The target was a MerR HTH family regulatory protein from Pyrinomonas, possibly a single domain of it.

Target sequence: MTTTAFVRLTDFDLDEPLAIEEVAEATGAHERLLHRLVQSGLLEAIWNEAGKPMLTTRTMLRFRRMQRLHRDLGVNFAGAAVILDLLDRIEQMRRELDNLHEKF

Starting nanobody, numbered sequentially along the chain: EVQLVESGGGLVQAGGSLRLSCAASGSPFPALFMRWYRQAPGKQRELVASIVLSGFTTYVDSVKGRFTISRDNAENTLYLQMNSLKPEDTAVYYCWDLYVTDDARTYWGQGTQVTVSS

This is the structural model for those sequences.
Amino acid sequence: MTTTAFVRLTDFDLDEPLAIEEVAEATGAHERLLHRLVQSGLLEAIWNEAGKPMLTTRTMLRFRRMQRLHRDLGVNFAGAAVILDLLDRIEQMRRELDNLHEKF
Amino acid sequence: EVQLVESGGGLVQAGGSLRLSCAASGSPFPALFMRWYRQAPGKQRELVASIVLSGFTTYVDSVKGRFTISRDNAENTLYLQMNSLKPEDTAVYYCWDLYVTDDARTYWGQGTQVTVSS
């Protein structure tokens, strides 16, 4: 990084919006699947100025993890989403436990 | 660590052409996404064009038909062919790469100035 202004340009890289057709192309999924997962609340979408649904880089990475669980374990996408939420909660609890140990 | 270096910017008259390049070094595999962004003085950075590893491209409406994004996956290099340039295309152009393994990493270049005179 060469300037403070340049550093600020990278603040939201994981929140950078991707078009659904781009995510479909990058992940090998059909667009209809991605739209259905957004509609069902299993993937979070944001909307651009034209009202078109977009996925963040963070959401695409989550979808790729769901695809691996679906492919490798045979769970449906709802089950994959639950697994990922539980894993995130476990990691959060581990960090909270570590913080409490540091205070004692 | 990946480093991105843009080149090919400069001063050109309206209606002219420029070809930008962005060379990536330090990665053993190609980026999943590569993009060009631009930022004009006093304005927010805006997306110009995007290309996926597969070659799938998207463009902002203001550059469709004038700009062509492309990539060479073997050389890990990104290009932007800019034709029919207009004064409103004047900006610093940045390349942006997304690399995905088990995790994700994003990288920005330092930018190259494009100035289009009337």

All structures and outcomes described here were computed, and none was checked by experiment.

Round 1 changed Phe56 to Arg and Thr58 to Leu in the binder's CDR2. Predicted affinity decreased sharply. Phe56 had lain against the target's Glu21, Glu22 and Glu25, while Thr58 had donated a hydrogen bond to Glu22. Arginine might seem suited to such an acidic patch, but the variant could not be placed reliably on the target. Losing the aromatic ring, the hydroxyl or both may have been responsible.

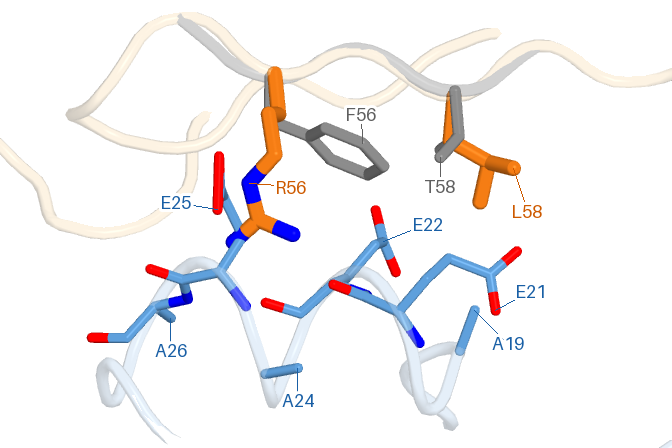
Phe56 to Arg and Thr58 to Leu overlaid on the earlier pose near target Glu21, Glu22 and Glu25, with old side chains gray, new ones orange and target residues blue. Throughout, dashed lines are the polar contacts of just the one model drawn; the discussion ignores those that don't recur across predictions.

Round 2 combined Phe56 to Glu with Ala104 to Lys in CDR3. The result was a large decrease in predicted affinity, with no dependable model of the complex. The new glutamate would have brought negative charge to the target glutamates that Phe56 had covered. The lysine replaced a small nonpolar contact with target Leu61 by a long, charged chain. Either change could plausibly have disrupted the interface.

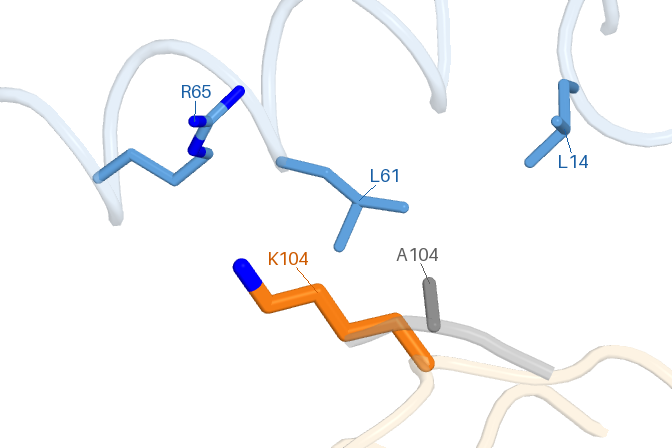
Ala104 to Lys, shown with target Leu14, Leu61 and Arg65.

In round 3, Phe56 to Val was tested alone. Predicted affinity again decreased steeply, and the binding geometry became uncertain. Valine kept the position nonpolar but offered much less surface to the target's Glu21, Glu22 and Glu25. Glutamate side chains have nonpolar stems, and the result suggested that a broad ring was needed to lie across them.

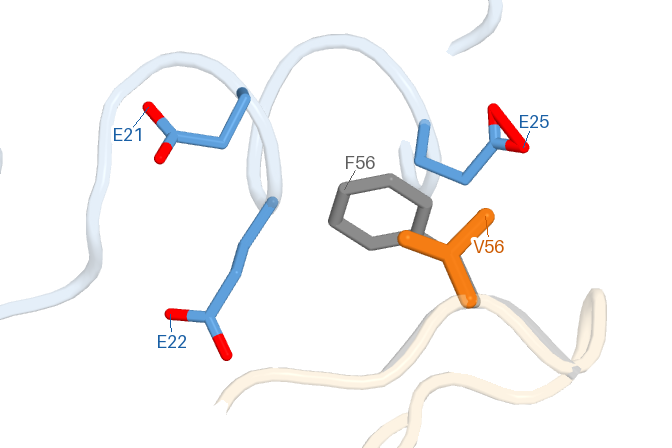
Phe56 to Val overlaid on the earlier pose, with target Glu21, Glu22 and Glu25.

Round 4 paired Leu32 to Ile in CDR1 with Ser54 to Glu in CDR2. Predicted affinity decreased greatly. Leu32 had rested on target Ala26, and Ser54 had only grazed target Glu25. No reliable complex emerged to show the new contacts. Repulsion between the introduced glutamate and Glu25 was a reasonable explanation, although the different branching of isoleucine could also have spoiled the fit.

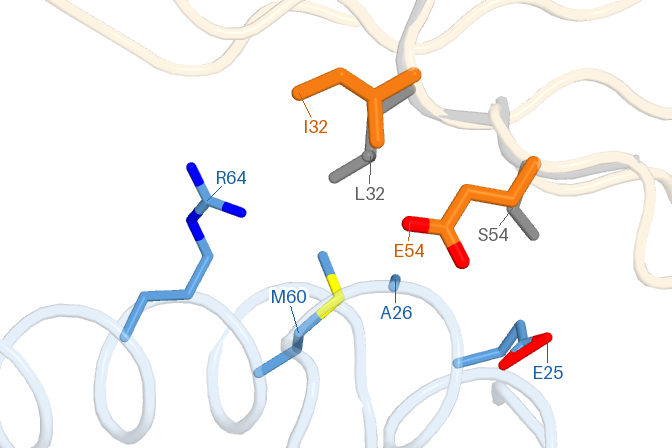
Leu32 to Ile and Ser54 to Glu overlaid on the earlier pose, with target Glu25, Ala26, Met60 and Arg64.

Round 5 changed Thr106 to Arg in CDR3, which left predicted affinity essentially unchanged. The threonine's hydrogen bond to target Asp13 gave way to a salt bridge with the same residue. However, the binder shifted: Tyr37 lost its packing against target Glu16, Phe56 lost contact with target Glu22, and Thr58 lost its hydrogen bond to Glu22. These losses may have offset the new charge pair. The starting sequence remained the working design.

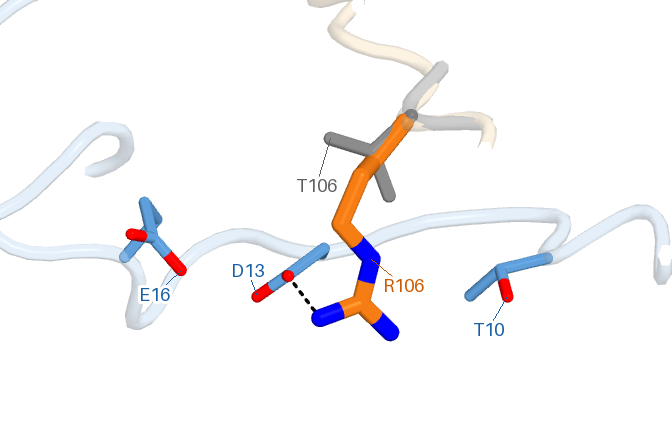
Thr106 to Arg, with the old binder overlaid on the new pose beside target Thr10, Asp13 and Glu16.

Round 6 introduced Thr58 to Asn together with Trp96 to Arg in CDR3. A large decrease in predicted affinity followed, and the binder had no well-defined position. Thr58 had hydrogen bonded to target Glu22, whereas Trp96 had made only marginal contact with target Asp13. Replacing a bulky tryptophan at the base of CDR3 might have disturbed the loop, but its effect could not be separated from that of the asparagine.

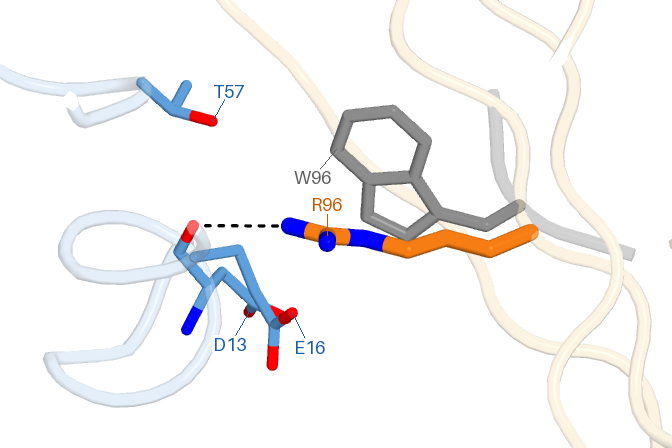
Trp96 to Arg, shown with target Asp13, Glu16 and Thr57.

Round 7 changed Leu98 to Glu in CDR3, and predicted affinity decreased markedly. Leu98 had sat against target Thr57, near Met60, and the variant gave no trustworthy arrangement. A carboxylate was probably a poor replacement at this largely nonpolar contact, where it would have had to shed water without an evident charge partner.

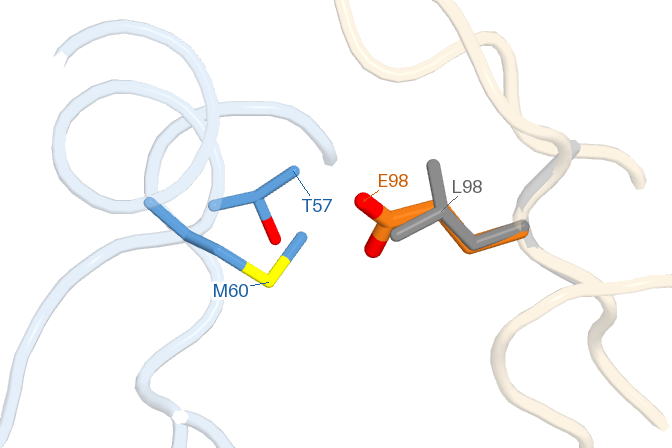
Leu98 to Glu overlaid on the earlier pose, with target Thr57 and Met60.

In round 8, Thr106 to Ser increased predicted affinity. Serine retained both the hydrogen bond and the close contact with target Asp13, so the threonine methyl group appeared dispensable. Elsewhere, binder Leu32 gained contact with target Met60, while binder Val100 lost contact with target Leu61. The smaller side chain may have allowed the binder to settle differently, although the contacts did not clearly explain the gain. This variant became the working design.

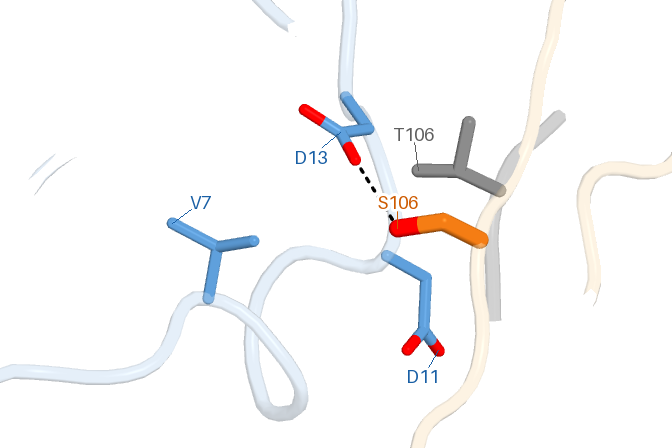
Thr106 to Ser, shown with target Val7, Asp11 and Asp13.

Round 9 changed Leu98 to Phe. Predicted affinity decreased substantially, and the complex could not be modelled with confidence. Unlike glutamate, phenylalanine preserved the nonpolar character of the contact with target Thr57. Taken together, the two results suggested that this site required leucine's size and shape as well as its hydrophobicity.

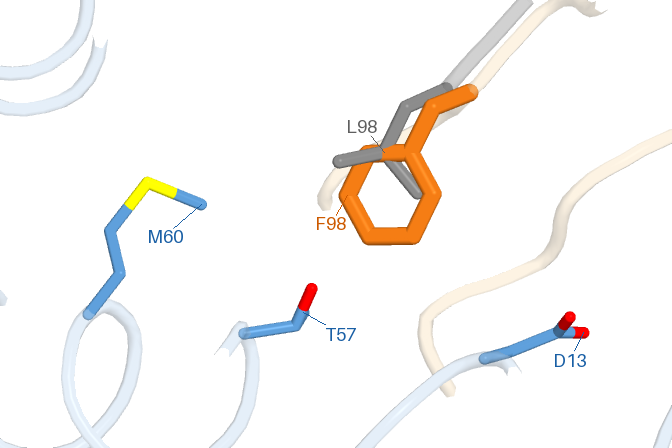
Leu98 to Phe, shown with target Asp13, Thr57 and Met60.

Round 10 combined Ser54 to Asn with Asp103 to Thr in CDR3. The pair produced an increase in predicted affinity. In the working design, Ser54 had come to form a hydrogen bond with target Glu25, and asparagine preserved it. Thr103 touched target Phe12, as the aspartate had, while binder Trp96 lost a hydrogen bond to target Asp13. These contacts offered no clear reason for the improvement. Removing a negative charge near an acidic target may have helped, but neither substitution was tested alone. Both were carried forward.

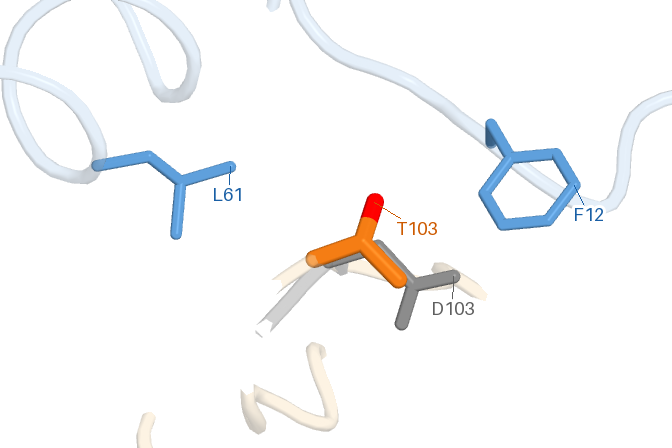
Asp103 to Thr, shown with target Phe12 and Leu61.

Round 11 changed Arg35 to Tyr in CDR1. Predicted affinity decreased heavily, leaving no reliable binding arrangement. Arg35 had formed salt bridges with the target's Glu16 and Glu22 and a hydrogen bond to the backbone of Pro17, linking a target loop with the adjacent helix. Neutral tyrosine, with its single hydroxyl, was unlikely to reproduce that network.

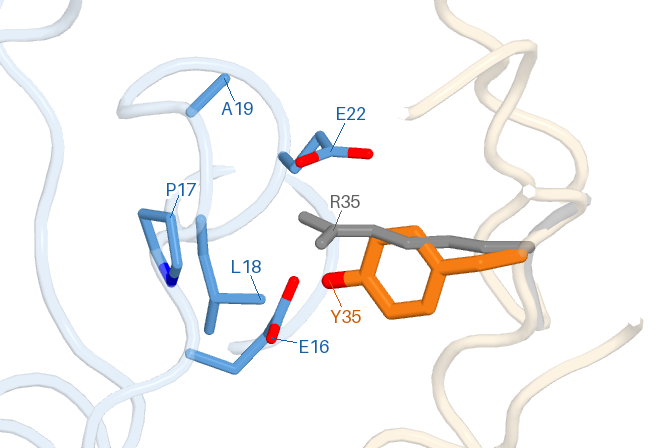
Arg35 to Tyr overlaid on the earlier pose, with target Glu16, Pro17 and Glu22.

Round 12 made two CDR1 substitutions, Phe33 to Val and Arg35 to Leu. The decrease in predicted affinity was large, and the binder's placement was again unresolved. Phe33 had covered a mostly nonpolar patch formed by the target's Leu18, Glu22, Ala26 and Met60, which valine was probably too small to fill. Leucine also removed the salt bridges of Arg35. Since losing that arginine had already proved costly, the importance of Phe33 could be inferred only from its contacts.

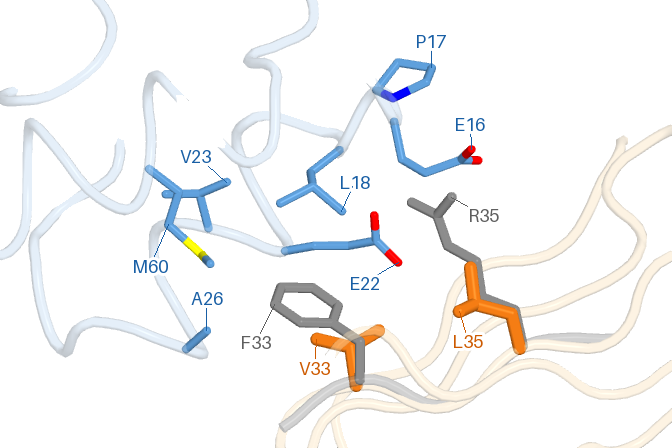
Phe33 to Val and Arg35 to Leu overlaid on the earlier pose, with target Glu16, Leu18, Glu22, Ala26 and Met60.

Round 13 changed Thr58 to Ile, and predicted affinity increased. The hydrogen bond to target Glu22 was replaced by packing against both Glu21 and Glu22. In CDR3, the backbones of Arg105 and Ser106 gained hydrogen bonds to target Asp13, while Arg105 lost contact with target Phe12. Isoleucine kept threonine's branched shape and added nonpolar surface, which apparently suited the glutamate stems. The hydroxyl was therefore not essential, and its loss alone was unlikely to explain round 1. Ile58 entered the working design.

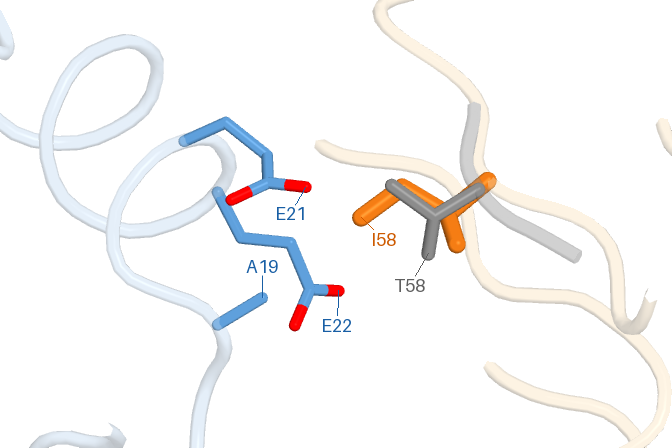
Thr58 to Ile, shown with target Ala19, Glu21 and Glu22.

Round 14 paired Val52 to Ile in CDR2 with Leu98 to Tyr. Predicted affinity decreased by a wide margin, and no credible complex was obtained. Val52 had fitted against the target's Glu22, Glu25 and Ala26, and Leu98 against Thr57. Both replacements added bulk. The earlier phenylalanine result made the ring at position 98 a likely cause, but a contribution from Ile52 could not be excluded.

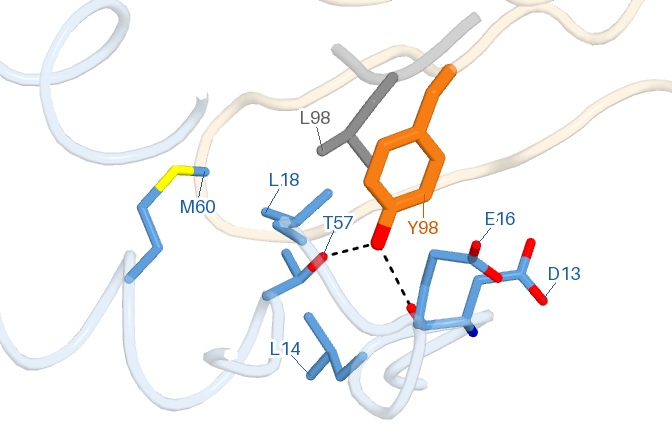
Leu98 to Tyr, shown with target Leu18, Thr57 and Met60.

In round 15, Asn54 to Lys and Ile58 to Lys together caused a large decrease in predicted affinity. Lys58 touched the target's Ala19, Glu21 and Glu22 and formed a salt bridge with Glu21. Lys54, however, made no consistent target contact, so the hydrogen bond to Glu25 disappeared. Binder Val52 also lost contact with Glu25, and Arg105 lost its backbone hydrogen bond to target Asp13, although Ala104 gained contact with target Leu61. The new salt bridge apparently could not compensate for these losses.

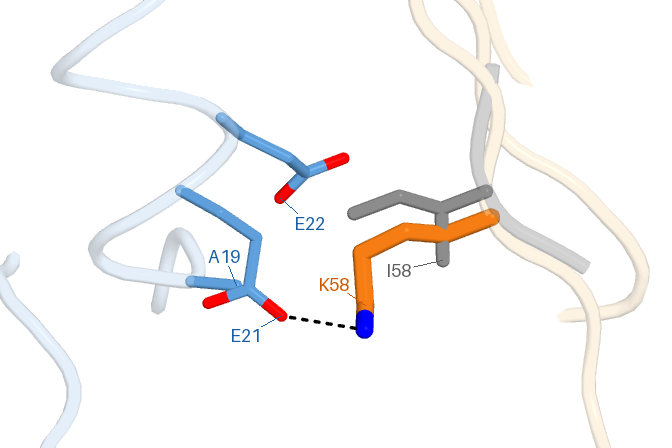
Ile58 to Lys, shown with target Ala19, Glu21 and Glu22.

Round 16 changed Ser50 to Val in CDR2. Predicted affinity decreased strongly, and the variant had no dependable position on the target. Ser50 had hydrogen bonded to target Glu22, which also paired with binder Arg35. Valine could not donate that bond and may have crowded the carboxylate. Unlike the hydroxyl at position 58, this one appeared difficult to replace.

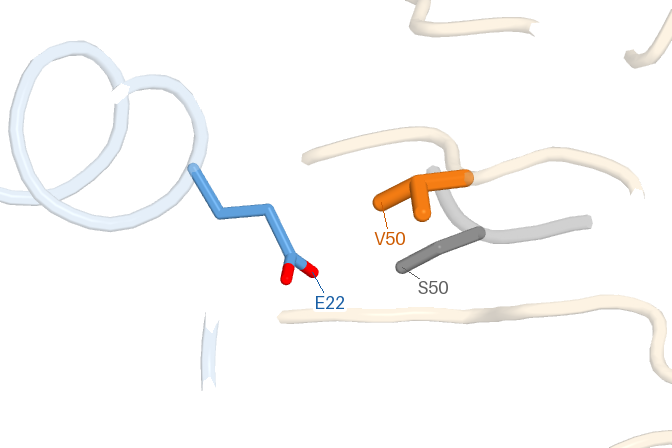
Ser50 to Val, shown with target Glu22.

The best design was the one from round 13, carrying Ser54 to Asn, Thr58 to Ile, Asp103 to Thr and Thr106 to Ser. Its interface was modelled with confidence, and its predicted affinity was far higher than that of the starting nanobody.

Final sequence: EVQLVESGGGLVQAGGSLRLSCAASGSPFPALFMRWYRQAPGKQRELVASIVLNGFTIYVDSVKGRFTISRDNAENTLYLQMNSLKPEDTAVYYCWDLYVTDTARSYWGQGTQVTVSS

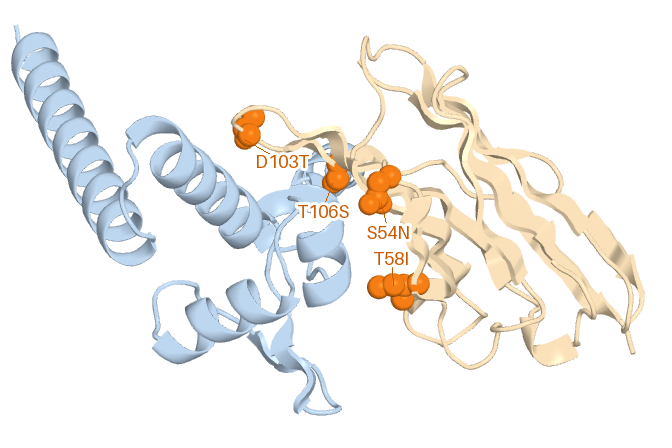
The whole final complex, with the target pale blue, the binder pale orange and side chains that differ from the start shown as orange spheres.

Overall, the predictions favored a binder that met the target's acidic surface with precisely placed polar groups surrounded by close nonpolar packing. The polar core consisted of binder Arg35 bridging target Glu16 and Glu22, Ser50 bonding to Glu22, and Tyr37 bonding to Glu16. Around it, the models favored an aromatic ring at binder position 56 and a branched nonpolar residue at 58 over the glutamate stems, with leucine at 98 against target Thr57. Binder Leu32, Phe33 and Val52 covered the area around target Ala26, though none was tested alone. At the edges, a neutral hydrogen bond donor at 54 suited target Glu25, and serine was preferred at 106, where the CDR3 backbone engaged target Asp13.

The predictions argued against replacing Arg35 or Ser50, shrinking Phe56, or putting a ring or a negative charge at position 98. Variants that added acidic residues fared poorly, yet none that added arginine or lysine increased predicted affinity either. Charge complementarity appeared useful only where the side chain also fitted and the surrounding contacts were preserved.